A tryptophan in a proline-rich loop near the C terminus marks one edge of this site on the target, a gamma-glutamylcyclotransferase from Deinococcus. The rest of the site mixes tyrosines and leucines with acidic side chains and arginines. The binder is a helical miniprotein of 66 residues. Every structure here is a computed model, and every binding outcome is a prediction drawn from those models, with nothing measured.

The target sequence is: MPADPTPDLPSSVFVYGTLMPDERYSGVASAAGAPERAERATLPGFVLHHLSPEGYPAVTPGAGTVHGWVLHYAPGTWAAALAHLDDLEGLHLRPPLYRRVPATPVTDAGTGRAWVYVYAREARLSAPGAVPVPSGRWTDVPDRHAPTPWPGDETEA

The starting binder is: MTRKERREKILKEIRPRLKAFYKAQGIPDSSDGDSENPTIEQAKEVAENVPYDIRKLIKRYIKELQ

Here is the predicted structure of the unmutated complex.
Amino acid sequence: MPADPTPDLPSSVFVYGTLMPDERYSGVASAAGAPERAERATLPGFVLHHLSPEGYPAVTPGAGTVHGWVLHYAPGTWAAALAHLDDLEGLHLRPPLYRRVPATPVTDAGTGRAWVYVYAREARLSAPGAVPVPSGRWTDVPDRHAPTPWPGDETEA
Amino acid sequence: MTRKERREKILKEIRPRLKAFYKAQGIPDSSDGDSENPTIEQAKEVAENVPYDIRKLIKRYIKELQ
């Protein structure tokens, strides 16, 4: 069964890659207005891969812990923010690139609820270029750093 | 720069990224070379099946066709 969204879930998302503060697409996370709050978090029960040459990470259920942030949005901006996030994560692709599911990240305030984007194309994770990140921290991937955009974004001519 | 030159510049950015994405996903690359001057409809169809970074470039290409 796919995860059922509930009307009581927070207007929030756990981010672990390009959407994190100071990462390449943090601007997409703020496109409908900045999150009200961003706090560091971990997400147990998931494992992290880096996808090369795509240049973005993927999480799937597994025996690990992923490090990231929970972004909290005002209820009035959540629907618009979610549309931008879903677009970036390719939920509309056929098949989808990522799926959005409920999850229970851990913050300094304890266990909370947030949405997370899990990778939907499992065959890609068994193919060359899908590199496990055992620390669960995408910031540990050496060639993901922000002054280098996606391969080819630097091409001027 | 002419419109033709702008279109060619954008395509030079799109093609290698598209090839890399298809290869990484195990998707057969049946459009190689036959999309030298894609139509708006062809470009829109591709855009619906690629990640955000490539979609942004294709949208720029579509604007140059209009």
């Amino acid at each position: 069964m796919p995860a059922d969204p509930t009307p009581d879930l927070p207007s929030s998302v756990f981010v672990y890659g390009t959407l994190m503060p100071d990462e390449r697409y943090s601007g997409v996370a703020s496109a409908a207005g900045a999150p009200e709050r961003a706090e560091r978090a971990t997400l147990p029960g998931f494992v992290l891969h880096h996808l090369s040459p795509e240049g973005y990470p993927a999480v799937t259920p597994g025996a690990g812990t992923v490090h990231g942030w929970v972004l909290h949005y005002a209820p009035g901006t959540w629907a618009a923010a979610l549309a931008h996030l879903d677009d970036l994560e390719g939920l509309h692709l056929r098949p989808p690139l990522y799926r959005r599911v409920p999850a229970t990240p851990v913050t300094d305030a304890g266990t909370g609820r947030a949405w997370v984007y899990v990778y939907a194309r499992e065959a890609r994770l068994s193919a060359p270029g899908a590199v496990p990140v055992p620390s669960g921290r995408w910031t540990d991937v050496p060639d993901r750093h922000a002054p280098t955009p996606w391969p080819g974004d630097e091409t001027e001519a | 720069m002419t419109r033709k030159e702008r279109r060619e510049k954008i395509l030079k950015e799109i093609r290698p990224r598209l090839k890399a994405f298809y290869k990484a996903q195990g998707i057969p690359d049946s459009s190689d070379g036959d999309s030298e001057n894609p139509t708006i409809e062809q470009a829109k169809e591709v855009a619906e099946n690629v990640p955000y970074d490539i979609r942004k470039l294709i949208k720029r290409y579509i604007k140059e066709l209009q």

Each mutant is made from the parent, meaning the best design so far, and replaces it only if predicted to bind better. All substitutions are in the binder.

Modeling suggests that with Y52A the binder loses a great deal of affinity. Tyr52, on binder helix 3, lies against the target's Tyr25, Val28 and Leu88, a hydrophobic patch well suited to a broad aromatic ring. Alanine leaves only a methyl group to cover it, and the mutant has no reliable placement on the target. I take the ring to be an anchor.

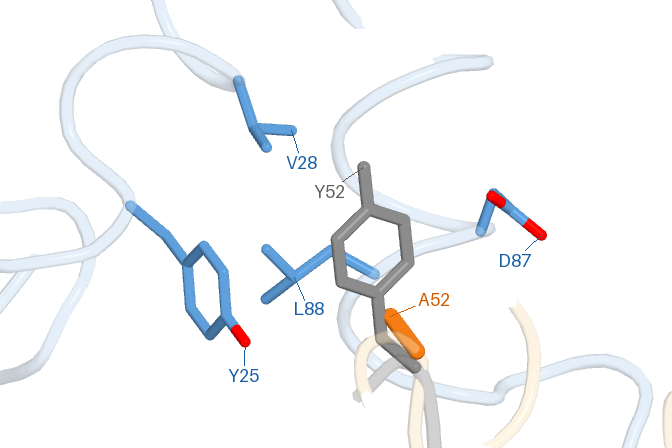
Y52A laid onto the parent's pose beside target Tyr25, Val28, Asp87 and Leu88, with the old side chain gray, the new one orange and target residues blue. Only one of the repeated predictions is pictured each time, with dashes for its possible hydrogen bonds; the description keeps to bonds found in a majority of the models.

Set against the parent, Q25L is predicted to be far inferior. Gln25, on binder helix 1, hydrogen bonds to the target's Glu54, Tyr119 and Arg121 and rests against Arg124. Its amide both donates and accepts, which suits neighbors of opposite charge. Leucine has similar bulk but can do neither, probably the reason no convincing complex forms.

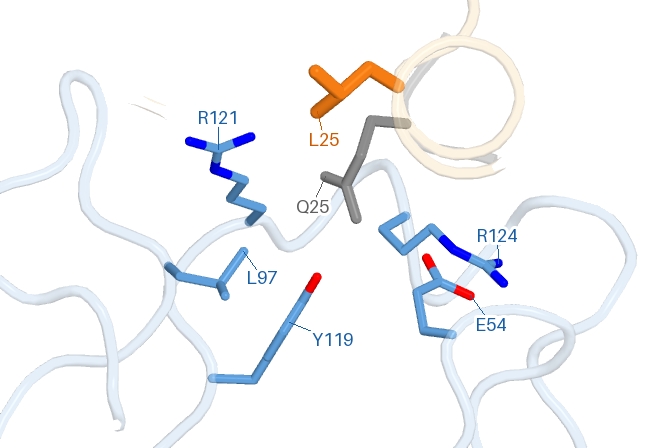
Q25L laid onto the parent's pose, with target Glu54, Tyr119, Arg121 and Arg124.

R55L is expected to weaken the complex severely. Arg55, a turn along helix 3 from Tyr52, forms a salt bridge with the target's Asp87 and hydrogen bonds to that residue's backbone. Leucine lacks the reach, the charge and the donors for this, and the model cannot settle on a binding mode.

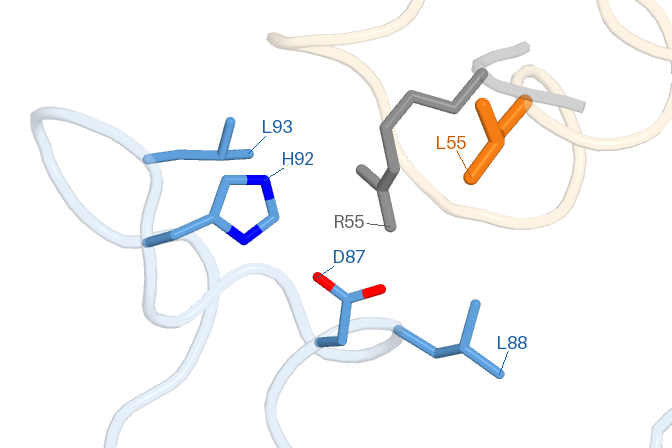
R55L near target Asp87, Leu88, His92 and Leu93.

N49Y/V50L sharply weakens predicted binding. The binder's Asn49, on helix 2, only grazes the target's Leu93 and Arg94, while Val50 in the following loop brushes Leu93. With both enlarged, the binder has no dependable pose. Such light contacts hardly explain the loss; crowding or a disturbed turn into helix 3 is possible, and either substitution could be responsible.

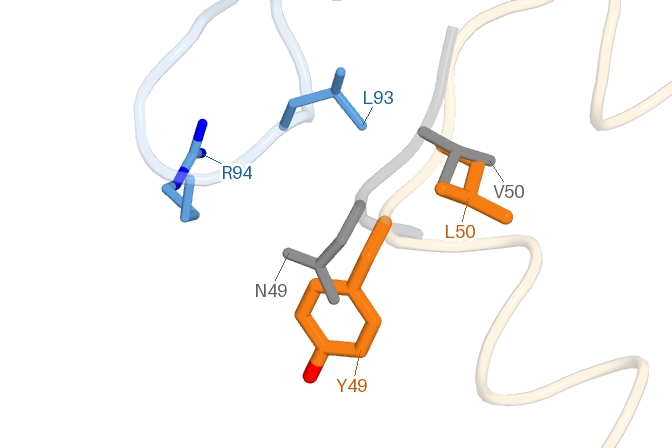
N49Y/V50L beside target Leu93 and Arg94.

With A24L/E48D/R55V, the modeled affinity falls steeply. In the parent, Ala24 on helix 1 sits against the target's Arg124 and hydrogen bonds to it through the backbone, and Glu48 on helix 2 just reaches His92 and Leu93. The mutant cannot be placed with any certainty. Valine, like leucine, cannot pair with the target's Asp87, which may be reason enough, so we learn little about the other two substitutions.

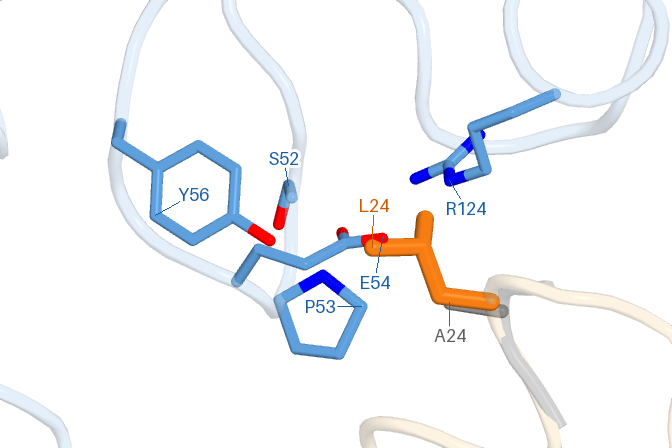
A24L laid onto the parent's pose, with target Pro53, Glu54, Tyr56 and Arg124.

R17K/Q25R/Y52L compares very poorly with the parent in predicted binding, and yields no trustworthy complex. Binder Arg17, on helix 1, has no persistent target contact here. Arginine at 25 would bring a long cation that cannot accept hydrogen bonds toward the target's Arg121 and Arg124, while leucine at 52 offers the hydrophobic patch less surface than tyrosine. Both are plausible causes, and this mutant cannot separate them.

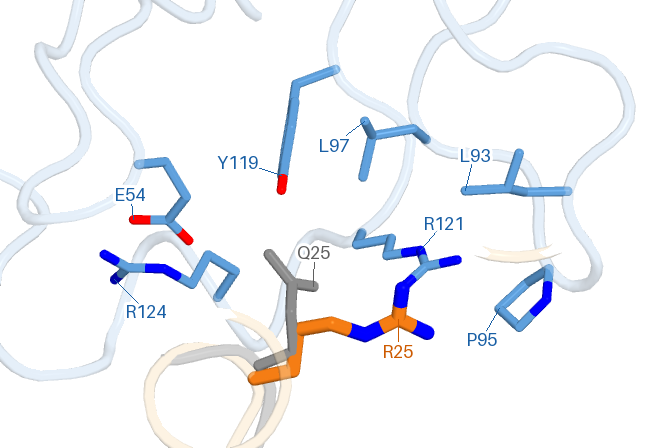
Q25R laid onto the parent's pose among target Glu54, Tyr119, Arg121 and Arg124.

F21L should, by prediction, leave the complex much weaker. Phe21, a turn before Gln25 on binder helix 1, packs against the target's Leu97. Leucine keeps the hydrophobic character, yet the binder no longer finds a clear pose. I infer that the size or flat shape of the ring matters here.

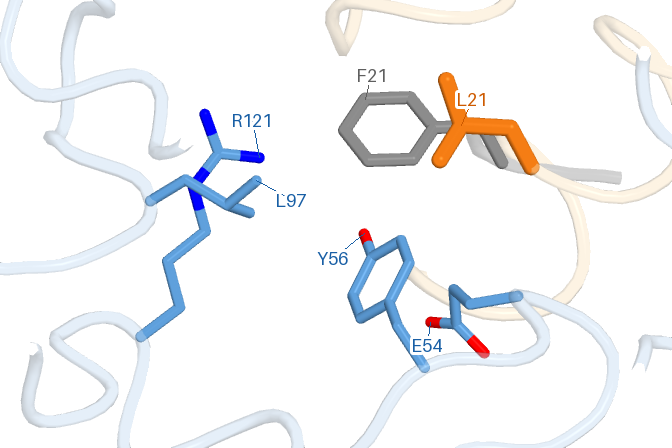
F21L with target Glu54, Tyr56, Leu97 and Arg121.

A20Q/A24M/Q25N greatly reduces computed binding. The binder still docks, in a shifted pose. Gln20 packs against the target's Pro53, which alanine had scarcely touched; Met24 contacts Pro53 and Arg124; and binder Arg55 gains a hydrogen bond to target His92. However, the backbone hydrogen bond from position 24 to Arg124 is gone, and Asn25, a methylene shorter than glutamine, keeps only Arg121 among its partners. The added packing apparently cannot make up for the broken polar network.

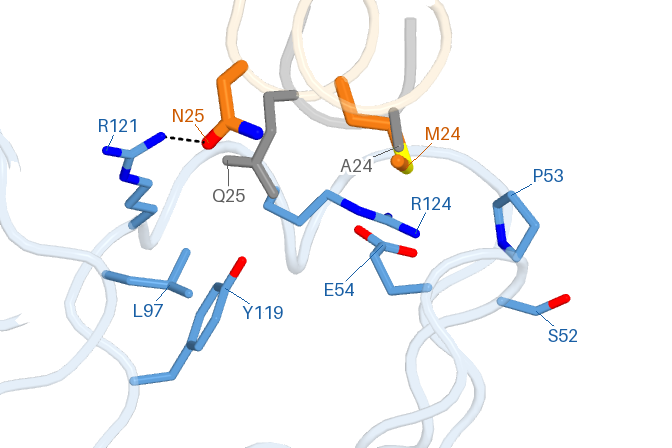
Q25N and A24M near target Pro53, Glu54, Tyr119, Arg121 and Arg124.

The models suggest that with D29E the binder gains affinity. Position 29 lies in the loop after helix 1, and neither aspartate nor glutamate makes a lasting contact with the target, so the contacts offer no explanation. This mutant becomes the parent.

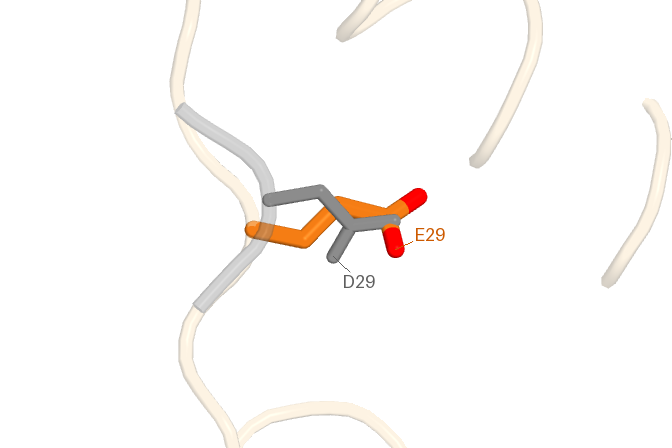
D29E, with no target residue near enough to be drawn.

Against that parent, E8K/F21Y is predicted to be superior. Position 8, on helix 1, stays clear of the target before and after. Tyr21 keeps an aromatic ring and trades the packing on the target's Leu97 for a hydrogen bond to Arg121, while binder Arg55 picks up target His92. A hydroxyl is a natural acceptor for arginine, so tyrosine is the tempting explanation, although the charge reversal at 8 may contribute. Both substitutions are carried forward.

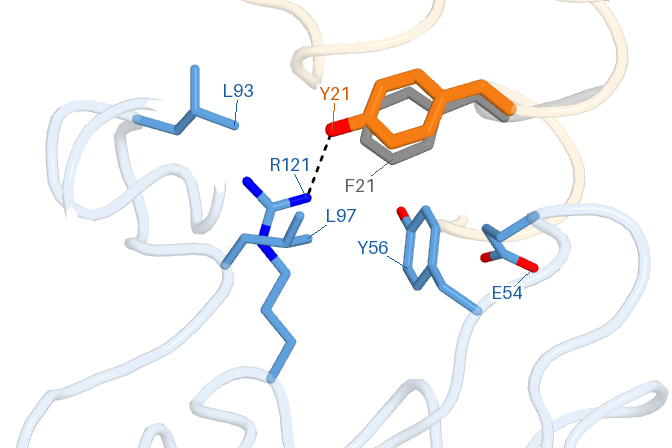
F21Y with target Glu54, Tyr56, Leu97 and Arg121.

Q25W/P51V/D53M is expected to destabilize the complex badly, and no credible pose emerges. Tryptophan puts a bulky indole where Gln25 met the target's Glu54, Tyr119 and Arg121. Valine replaces the rigid loop proline that rests on target Leu97, and methionine replaces a helix 3 aspartate that lightly touches target Tyr25 and Glu54. Given Q25L, I suspect the lost glutamine first, but all three could contribute.

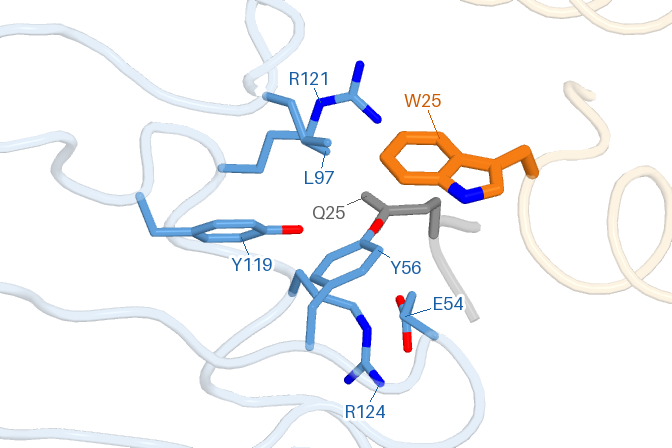
Q25W laid onto the parent's pose, with target Glu54, Tyr119, Arg121 and Arg124.

G33F has no appreciable effect on predicted binding. The position is in the loop following binder helix 1, and phenylalanine finds no steady partner on the target, any more than glycine does. A hydrophobic ring presumably adds little without a surface to cover, and the parent keeps its glycine.

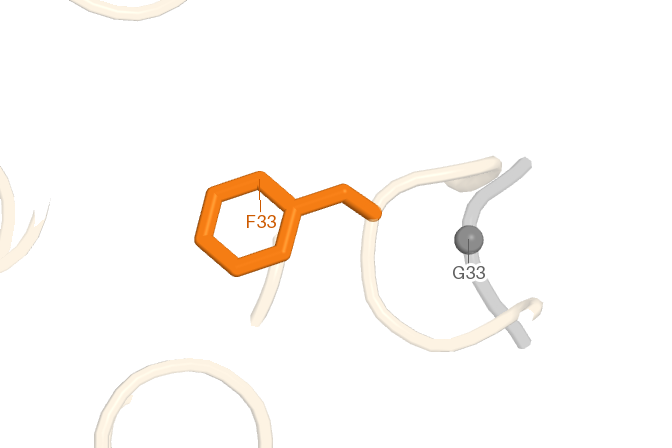
G33F, with no target residue within drawing range.

Modeling indicates that I27K costs the binder affinity. Ile27, early in the same loop, just skims the target's Arg121. Lysine sets a positive charge close to that arginine, and repulsion is the likely penalty. Binder Pro51 gains packing on target Leu93, but the mutant is still not kept.

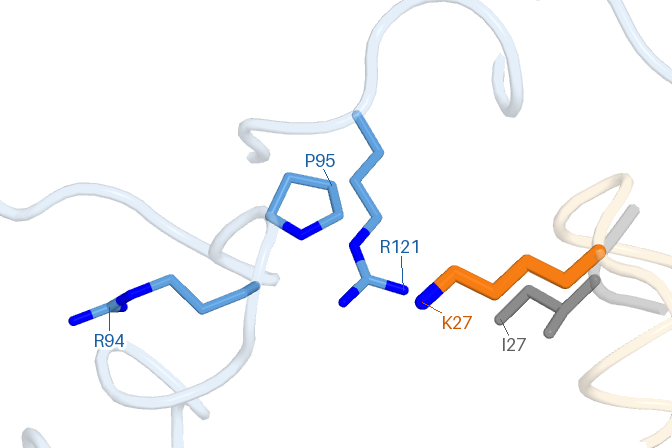
I27K near target Arg94, Pro95 and Arg121.

R17F/Y52M comes out far below the parent in predicted binding, with no well-defined complex. In this parent, Arg17 lightly touches the target's Thr148, Pro149 and Trp150. Methionine at 52 is hydrophobic but flexible, and probably a poor stand-in for a flat ring against target Tyr25, Val28 and Leu88. That fits the alanine and leucine results, though Phe17 may share the blame.

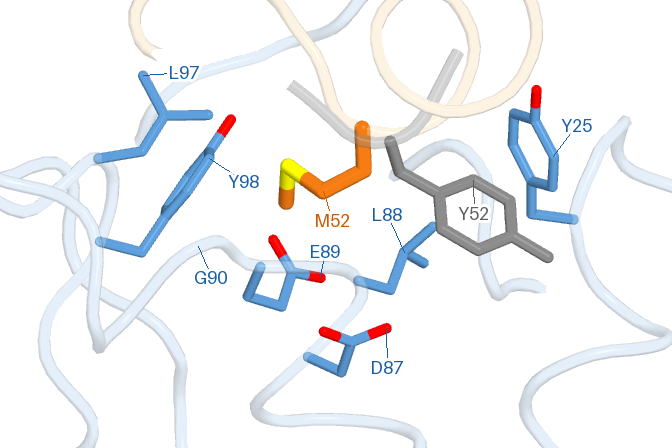
Y52M with target Tyr25, Asp87, Leu88 and Leu97.

The expectation for R17I/Y21E/Y52A is a much weaker complex. The binder adopts a different pose, in which Ile17 packs on the target's Pro53 and Glu21 forms a salt bridge with Arg121, while Ala52 holds no stable contact. Y52A alone was already very costly, so the missing ring is a likely cause. Attractive new contacts can appear in a design that fares poorly overall.

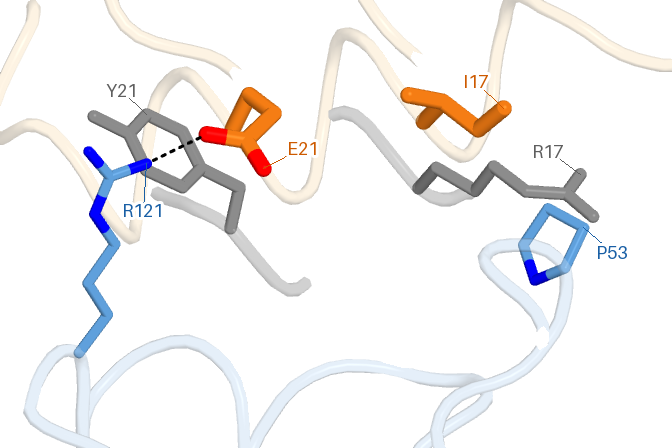
R17I and Y21E with target Pro53 and Arg121, the parent laid onto the mutant's pose.

K12R/P16K/L57I improves predicted binding. Neither helix 1 position, 12 or 16, steadily contacts the target before or after. On helix 3, Leu57 packed against the target's Trp150, whereas Ile57 lies against Pro149. The binder's Glu13 and Arg17 now also pack on Pro149, and Arg17 hydrogen bonds to the backbone of Pro147, while binder Ala20 loses its packing on target Pro53. Removing a proline may let helix 1 sit better against this loop, but no substitution is tested alone. All three pass into the new parent.

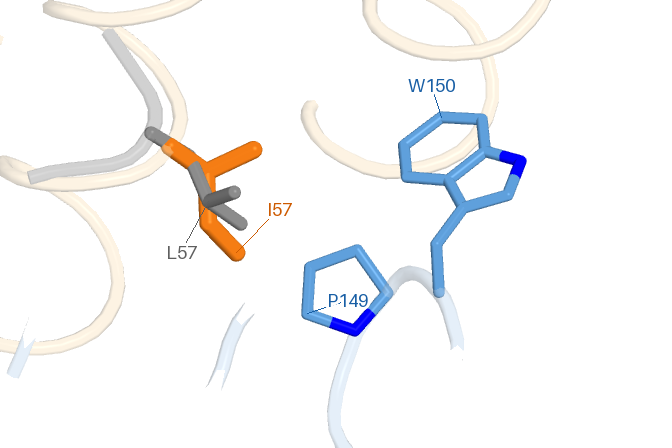
L57I beside target Pro149 and Trp150.

With K9E/D53L/I57S, the models show a large loss of affinity and no secure pose. In the parent, Lys9 on helix 1 packs against the target's Trp150, Ile57 covers Pro149, and Asp53 is in marginal contact with Tyr25, Glu54 and Tyr56. Glutamate and serine offer those rings less hydrocarbon, and glutamate adds negative charge toward an acidic tail. Losing hold of that loop is a reasonable reading, though Leu53 cannot be cleared.

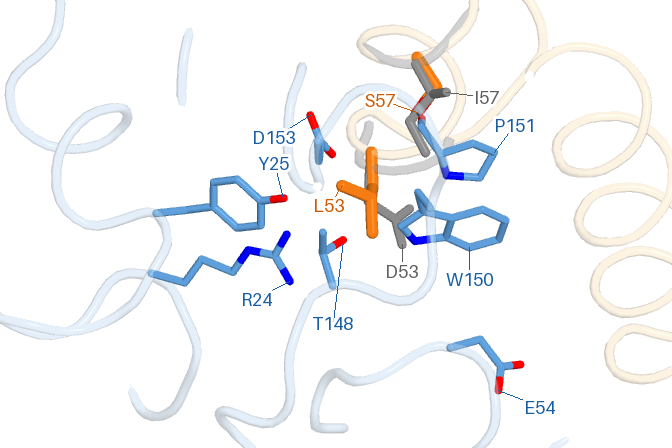
D53L and I57S near target Tyr25, Glu54, Trp150 and Asp153.

Beside the parent, E48F is predicted to bind far worse. Glu48 on helix 2 only brushes the target's His92 and Leu93, and phenylalanine makes no consistent contact at all. The pose shifts, and binder Glu13 and Arg17 lose their packing on target Pro149, along with Arg17's hydrogen bond to Pro147. The damage thus appears elsewhere in the interface, and the local contacts do not say why.

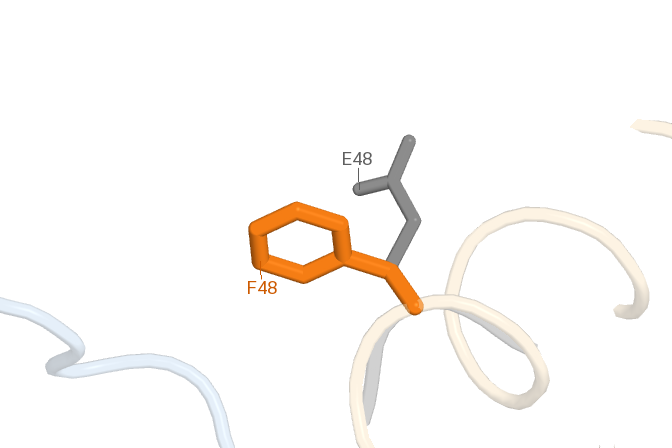
E48F with the parent laid onto the mutant's pose, and no target residue close enough to be drawn.

The best design therefore carries E8K/K12R/P16K/F21Y/D29E/L57I. It is predicted to bind far better than the starting binder, with a confidently modeled interface.

Its sequence is: MTRKERRKKILREIRKRLKAYYKAQGIPESSDGDSENPTIEQAKEVAENVPYDIRKIIKRYIKELQ

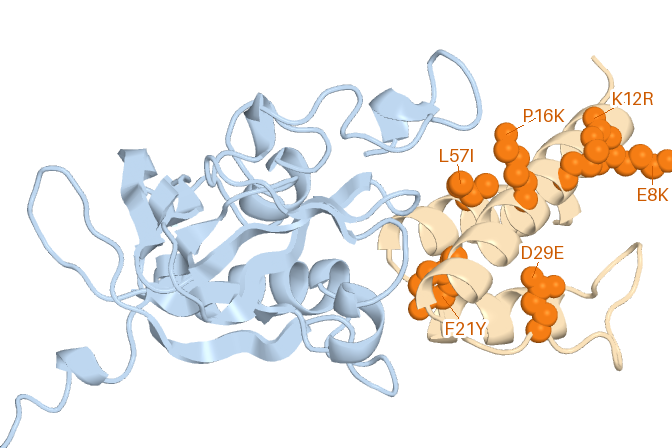
The whole final complex, with the target pale blue, the binder pale orange and side chains that differ from the start as orange spheres.

The predictions favor a binder that keeps three anchors: tyrosine at 52 against the target's Tyr25, Val28 and Leu88; glutamine at 25 bridging Glu54, Tyr119 and Arg121; and arginine at 55 reaching Asp87 and His92. They also favor an aromatic ring at 21, with tyrosine able to hydrogen bond to target Arg121. The best model retains Ala24 against target Arg124 and Pro51 against Leu93 and Leu97, although neither was tested alone.

Along the target's C-terminal loop, the models favor side chains with enough hydrocarbon to lie on its rings: binder Lys9 and Ile10 on Trp150, and Glu13, Arg17 and Ile57 on Pro149. Basic residues suit the acidic tail, where binder Arg60 pairs with Asp153 and Lys56 hydrogen bonds to the backbone of Glu156. The predictions argue against aliphatic replacements at binder positions 21, 25, 52 and 55, against positive charge at 27 beside target Arg121, and against added bulk at 48 to 50, even though those residues hardly touch the target.